Researcher: The target is a heme-binding protein from an Erysipelotrichaceae bacterium: MMNFNEFLHVQALEMGLEAVRLVKERQWRRIGVRIILHDVLVFQYLMDGKNEDNYLQGKINVVKTTGLSSDEVYNRRAEFEHLLDKAEYCVSGGAVPIIVKGEVYGVIAISGMTQEKDHELAMEVLKNAYERVSA

The starting design is a 74-residue minibinder: GEDGTPDLEELREQVDRLDDPADQRELREIIRLYEEASRGGASAAERNALYRRLLRFQLKIERKEAAAAEEENQ

How does it sit?

Modeller: The structures and all effects on binding are computed, with nothing measured. The binder's third helix lies across the target, with Tyr51, Arg52, Leu55 and Leu59 against a surface that includes the target's Tyr74, Leu84 and Val91. Binder Arg56, Glu62 and Arg63 form salt bridges, and its N-terminal loop reaches target Arg29 and Gly112.

Researcher: What about valine in place of Gly1, proline for Glu2, valine for Arg52 and phenylalanine for Leu59?

Modeller: Gly1 grazes target Thr114, Glu2 pairs with target Arg29, and Arg52 and Leu59 rest on the target's Leu84 and Ala78 regions. Predicted affinity falls sharply. No reliable pose emerges, so no single replacement can be blamed.

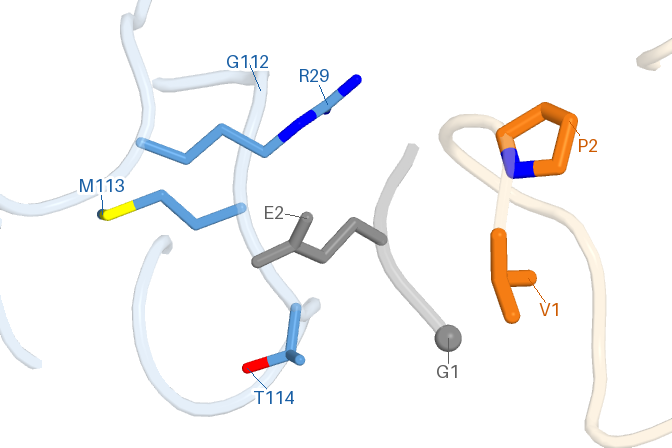
Proline for Glu2 and valine for Gly1, overlaid on the earlier pose near target Arg29 and Thr114, with old side chains gray, new ones orange and target residues blue. In every panel, a dashed line is a polar contact in that particular model; a bond that most other predictions lack is treated as absent in the text.

Researcher: And just aspartate in place of Glu2, the partner of target Arg29?

Modeller: Predicted binding is essentially unchanged. Aspartate pairs with the target's Arg29 and Arg30, while binder Asn48 and Arg52 lose backbone hydrogen bonds to the target, perhaps cancelling any gain.

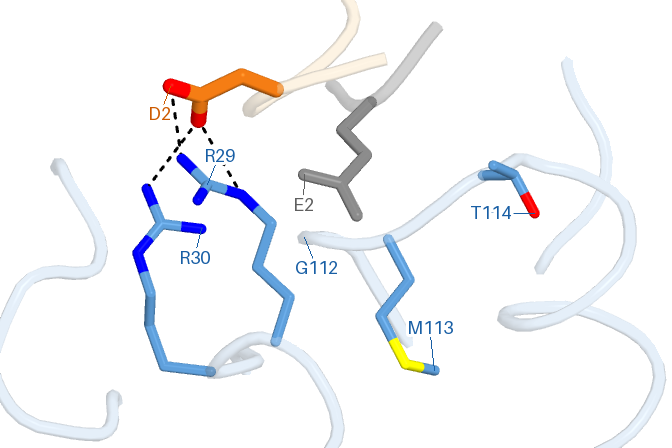
Aspartate for Glu2, near target Arg29 and Arg30.

Researcher: Asparagine for Ala44, valine for Arg52, aspartate for Leu55 and isoleucine for Arg56?

Modeller: Ala44 touches target Glu52 and Asn54, and the others surround target Leu84. The variant is predicted to bind far worse, with no dependable placement. Putting a charge on Leu55's greasy patch may contribute.

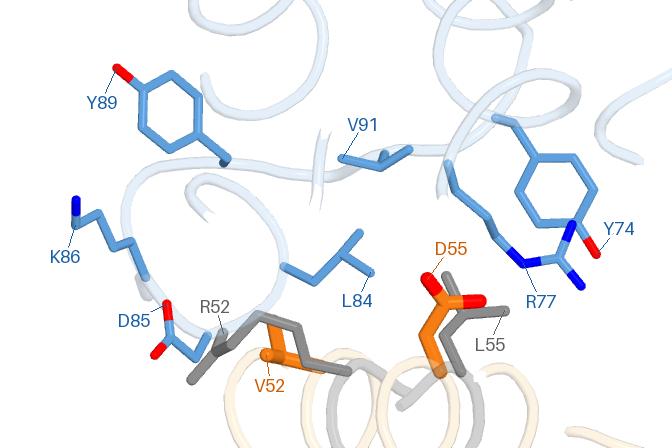
Valine for Arg52 and aspartate for Leu55, near target Tyr74 and Leu84.

Researcher: Valine alone in place of Tyr51?

Modeller: That tyrosine hydrogen-bonds to the backbone of target Val91 and lies against target Ser92. The replacement is predicted to impair binding. Valine only brushes target Tyr55, probably being too short to fill the ring's space.

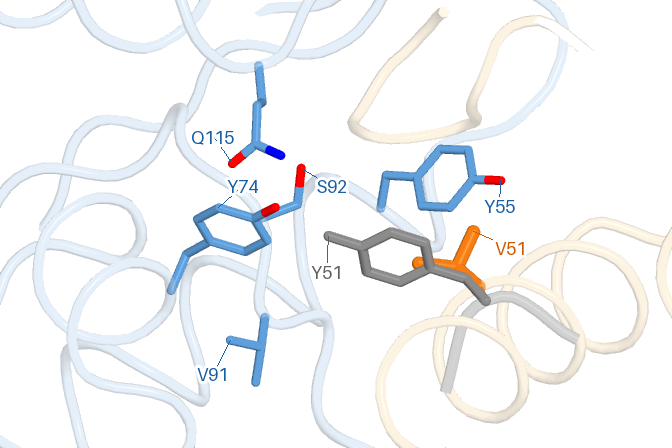
Valine for Tyr51, near target Tyr55, Val91 and Ser92.

Researcher: Leucine for each of Glu2, Ala44 and Glu62, with methionine for Asn48?

Modeller: The glutamates pair with target Arg29 and Arg77, Ala44 touches target Asn54, and Asn48 bonds to target Tyr89's backbone. This comes out far behind in the prediction. Its pose is uncertain, though lost polar pairings are a plausible cost.

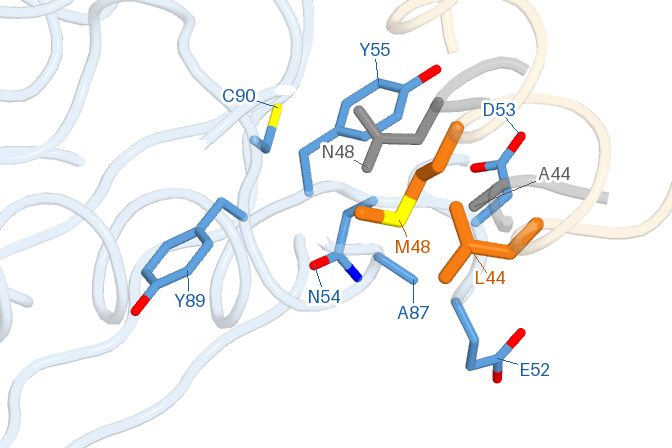
Methionine for Asn48 and leucine for Ala44, near target Asn54 and Tyr89.

Researcher: Phenylalanine for Arg47, tyrosine for Arg52, glutamate for Leu59 and leucine for Arg63?

Modeller: Arg47 skims target Tyr55, Arg52 covers target Leu84, and Leu59 and Arg63 meet target Glu81. The variant is far inferior by the score and has no trustworthy pose. The new glutamate might repel target Glu81.

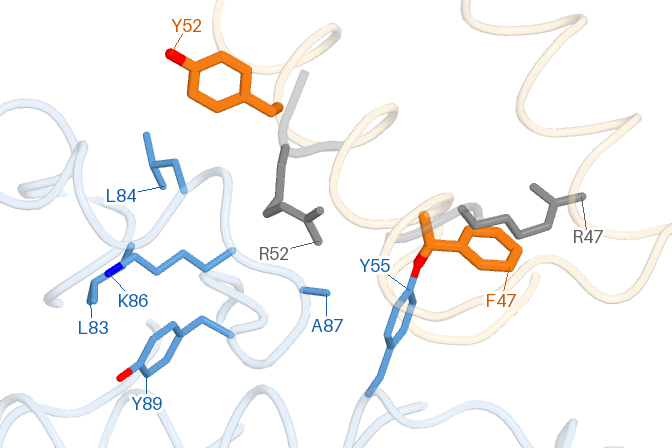
Tyrosine for Arg52 and phenylalanine for Arg47, near target Tyr55 and Leu84.

Researcher: Proline for Glu2, asparagine for Asp3, methionine for Glu62 and asparagine for Arg63?

Modeller: In order, those meet the target's Arg29, Gly112, Arg77 and Glu81. Predicted affinity falls steeply and no clear pose remains. Removing salt bridges at both ends of the interface may be responsible.

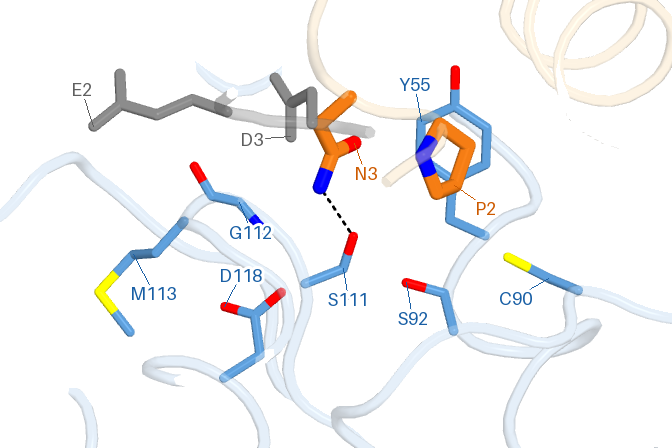
Asparagine for Asp3 and proline for Glu2, near target Ser111 and Gly112.

Researcher: Glutamine in place of Glu2, taking away the charge that faces target Arg29?

Modeller: The prediction hardly moves. Glutamine still leans on that arginine, so the salt bridge seems dispensable.

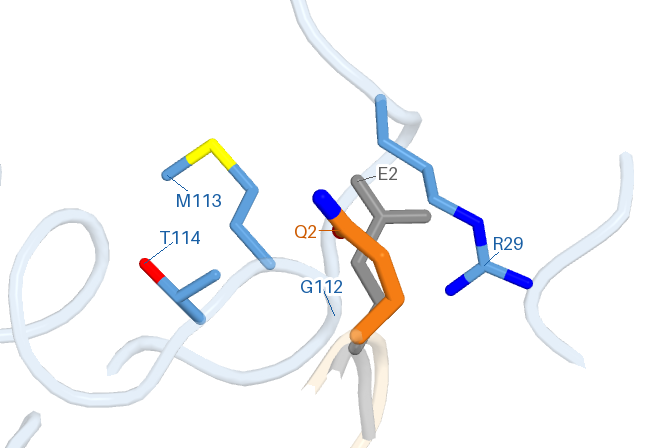
Glutamine for Glu2, near target Arg29.

Researcher: Alanine in place of Arg52?

Modeller: The arginine lies along target Leu84, Lys86 and Ala87 and bonds to the Leu84 backbone. The variant is predicted to bind much worse. Alanine scarcely reaches that leucine, and binder Asn48 loses its bond to target Tyr89, suggesting that the long side chain steadies this region.

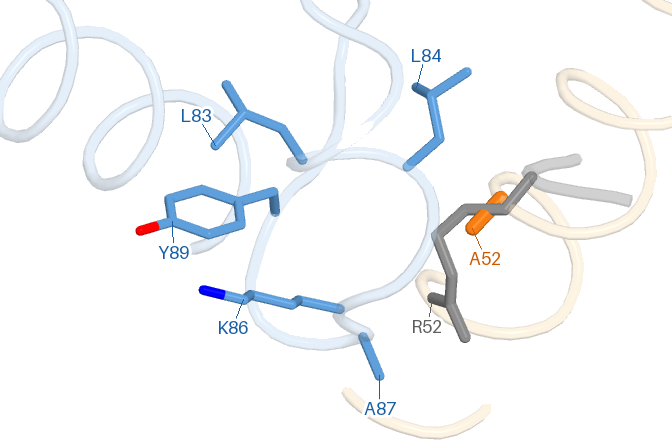
Alanine for Arg52, near target Leu84, Lys86 and Ala87.

Researcher: Lysine for Glu2, glutamate for Asp3, phenylalanine for Leu59 and valine for Arg63?

Modeller: The loop pair touches target Arg29 and Gly112, and the helix pair meets target Glu81. Together these replacements are predicted to impair binding severely. Without a credible pose, the cause stays open.

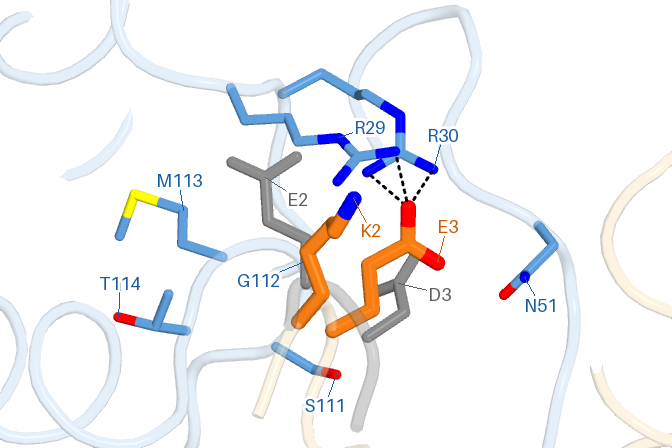
Glutamate for Asp3 and lysine for Glu2, near target Arg29 and Gly112.

Researcher: Leucine for Gly4 and valine for Arg47?

Modeller: Gly4 has no lasting contact, and Arg47 just grazes target Tyr55. Predicted affinity rises greatly, and this becomes the template. Both new side chains settle against that tyrosine, probably burying its ring, though their contributions cannot be separated.

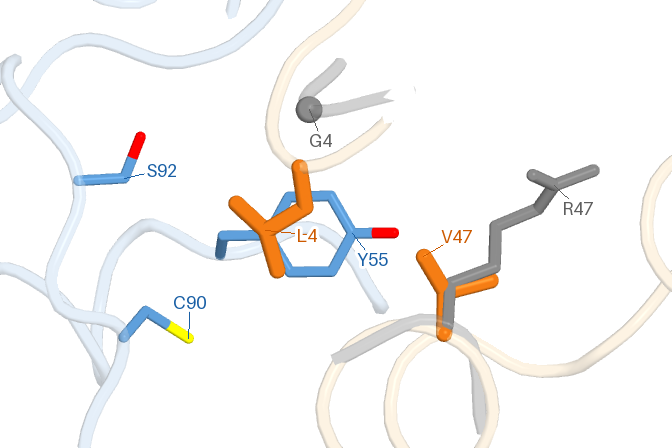
Leucine for Gly4 and valine for Arg47, near target Tyr55.

Researcher: Serine for Ala44, histidine for Asn48, phenylalanine for Tyr51 and arginine for Lys60?

Modeller: In this template Ala44 rests on target Asp53 to Tyr55, Asn48 bonds to the backbone of target Ala87 and Tyr89, Tyr51 bonds to that of target Val91, and Lys60 is free. The variant comes out ahead in the prediction and is the new template.

Ser44 hydrogen-bonds to target Glu52 and Asn54. His48 keeps the Tyr89 bond and packs against target Ala87 and Cys90, Phe51 meets target Tyr74, and Arg60 stays free. Closer packing may help, but the credit is shared.

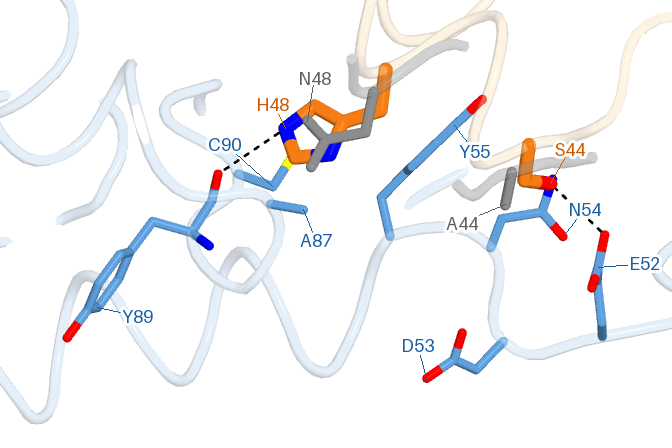
Histidine for Asn48 and serine for Ala44, near target Asn54, Tyr89 and Cys90.

Researcher: Leucine for Phe51 and tyrosine for Arg56?

Modeller: Phe51 sits against target Tyr74 and Ser92, while Arg56 holds target Leu84 and Asp85. This is far inferior by the score. Both new residues make only glancing contact, so lost ring packing and lost polar bonds could each matter.

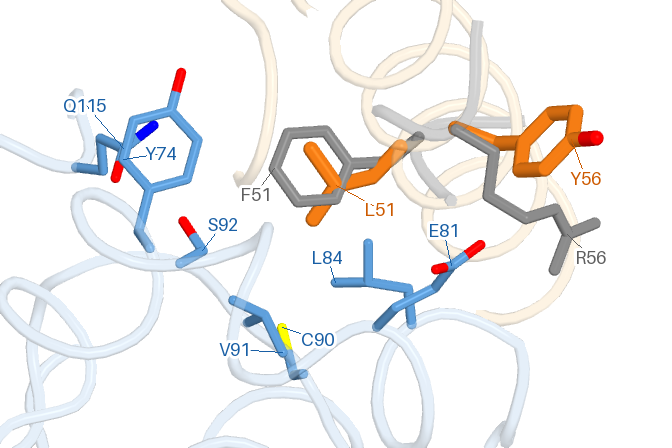
Tyrosine for Arg56 and leucine for Phe51, near target Tyr74, Glu81 and Leu84.

Researcher: Alanine in place of Leu59, which touches target Arg77, Ala78 and Glu81?

Modeller: That is predicted to improve binding, and it is carried into the template. Alanine still reaches target Ala78 and Glu81, and the distant binder loop gains contacts with target Ser92, Met113 and Gln115, although Arg56 loses its salt bridge. Less bulk may let the helix seat better.

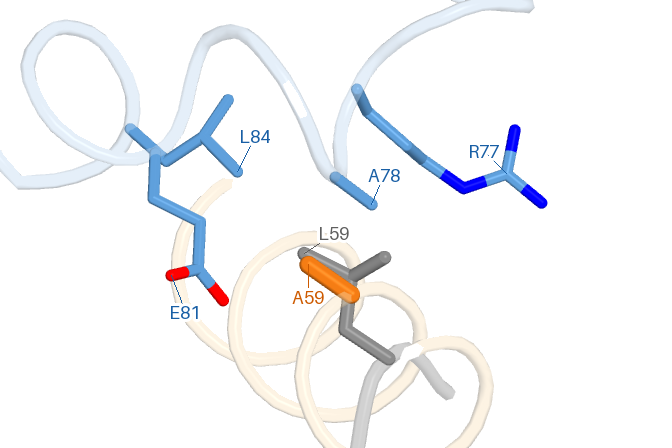
Alanine for Leu59, near target Arg77, Ala78 and Glu81.

Researcher: Tyrosine for Glu2 and isoleucine for Ser44?

Modeller: Glu2 touches target Arg29, Met113 and Thr114, and Ser44 touches target Asp53 and Tyr55. The variant is predicted to bind worse. Both positions keep their neighbours. The Arg29 salt bridge goes, but glutamine lost it harmlessly, so the contacts offer no clear explanation.

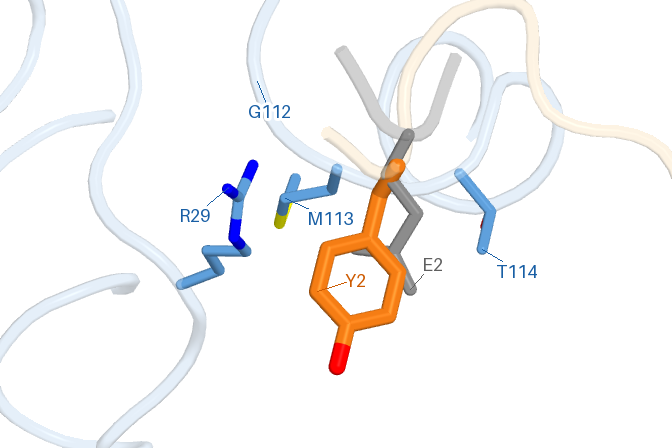
Tyrosine for Glu2, near target Arg29, Met113 and Thr114.

Researcher: Methionine in place of Arg52, which now spans target Leu84 to Ala87?

Modeller: It comes out level in the prediction, and the template keeps arginine. Methionine covers most of the same stretch. Given the alanine result, a long, flexible side chain seems to matter more than charge.

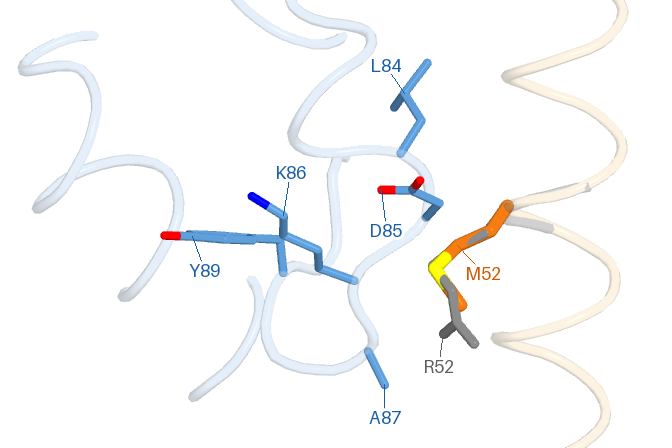
Methionine for Arg52, near target Leu84, Asp85 and Ala87.

Researcher: Serine for Asp3, tyrosine for Phe51, phenylalanine for Leu55 and glutamine for Arg63?

Modeller: Asp3 now pairs with target Lys59 and hydrogen-bonds along target Ser111 to Met113. Phe51 and Leu55 share target Tyr74 and Val91, and Arg63 pairs with target Glu81. Predicted affinity falls heavily, with no settled pose. A disrupted loop network and a crowded centre are both possible causes.

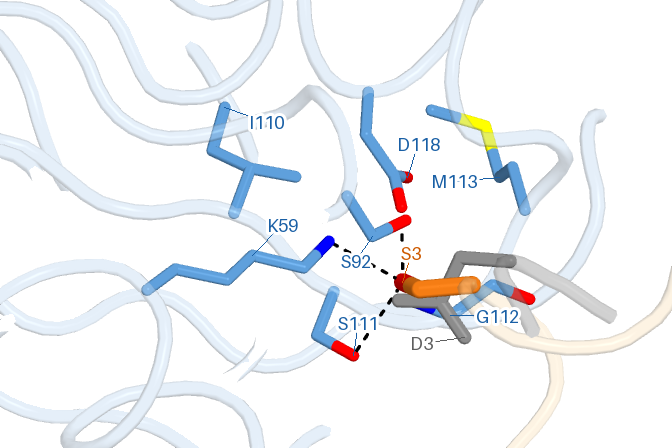
Serine for Asp3, near target Lys59, Ser111 and Met113.

Researcher: Glutamine for both Glu2 and Arg52, tryptophan for Val47 and aspartate for Gln58?

Modeller: Glu2 meets target Arg29, Arg52 spans target Leu84 to Ala87, Val47 now only skims target Tyr55, and Gln58 touches target Arg77. The variant comes out behind in the prediction. Gln52 gains backbone bonds but covers less, and tryptophan adds little contact. Asp58 pairs with target Arg77 while binder Glu62 loses that pairing, so the acids may compete.

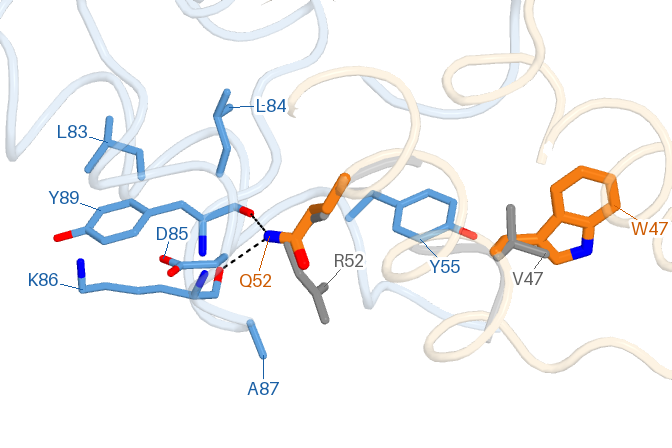
Glutamine for Arg52 and tryptophan for Val47, near target Tyr55 and Leu84.

Researcher: Asparagine for Gly1 and valine for Ser44?

Modeller: Gly1 brushes target Tyr55, and Ser44 rests on target Asp53 and Tyr55. Predicted binding stays about the same, so the template stands. Asn1 bonds to target Asp53, apparently to little effect, and valine reproduces serine's contacts.

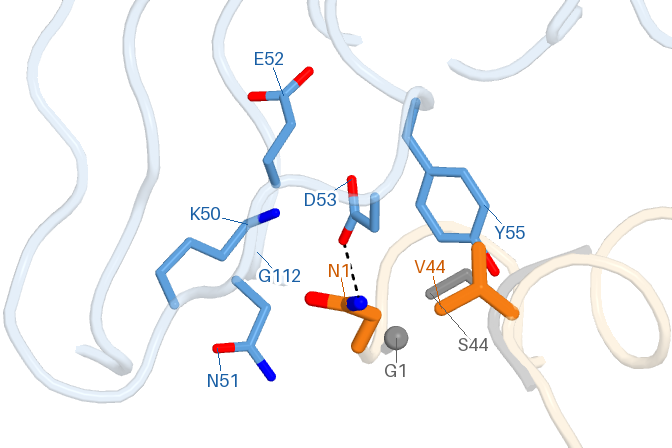
Valine for Ser44 and asparagine for Gly1, near target Asp53 and Tyr55.

Researcher: Which design is best overall?

Modeller: The template carrying Leu4, Ser44, Val47, His48, Phe51, Ala59 and Arg60, which has a confidently modelled interface and is predicted to bind far better than the start: GEDLTPDLEELREQVDRLDDPADQRELREIIRLYEEASRGGASSAEVHALFRRLLRFQARIERKEAAAAEEENQ

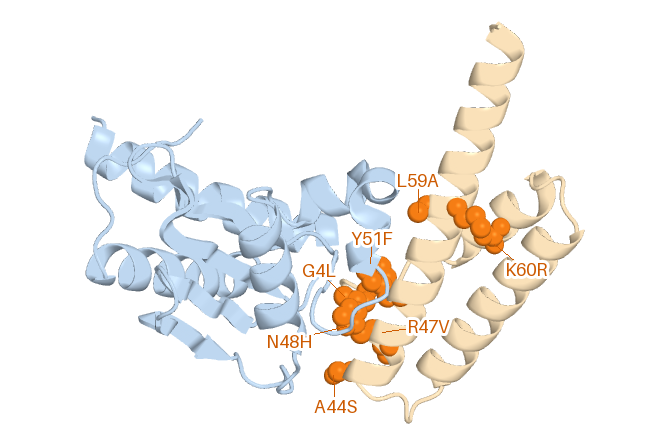
The final complex, with the target pale blue, the binder pale orange and side chains that differ from the start as orange spheres.

Researcher: So what does this target want from a binder?

Modeller: The predictions favor nonpolar cover for target Tyr55, from binder Leu4 and Val47 together. They favor an aromatic ring at binder position 51 with Leu55 beside it, against target Tyr74 and Val91. Position 52 needs a long, flexible side chain over target Leu84, while position 59 does better with alanine than leucine.

The favored design also keeps polar contacts from binder Asp3, His48, Arg56, Glu62 and Arg63, though none is tested alone. Position 2 tolerates aspartate or glutamine. Avoid truncating positions 51 or 52, and be wary of stripping several polar contacts at once.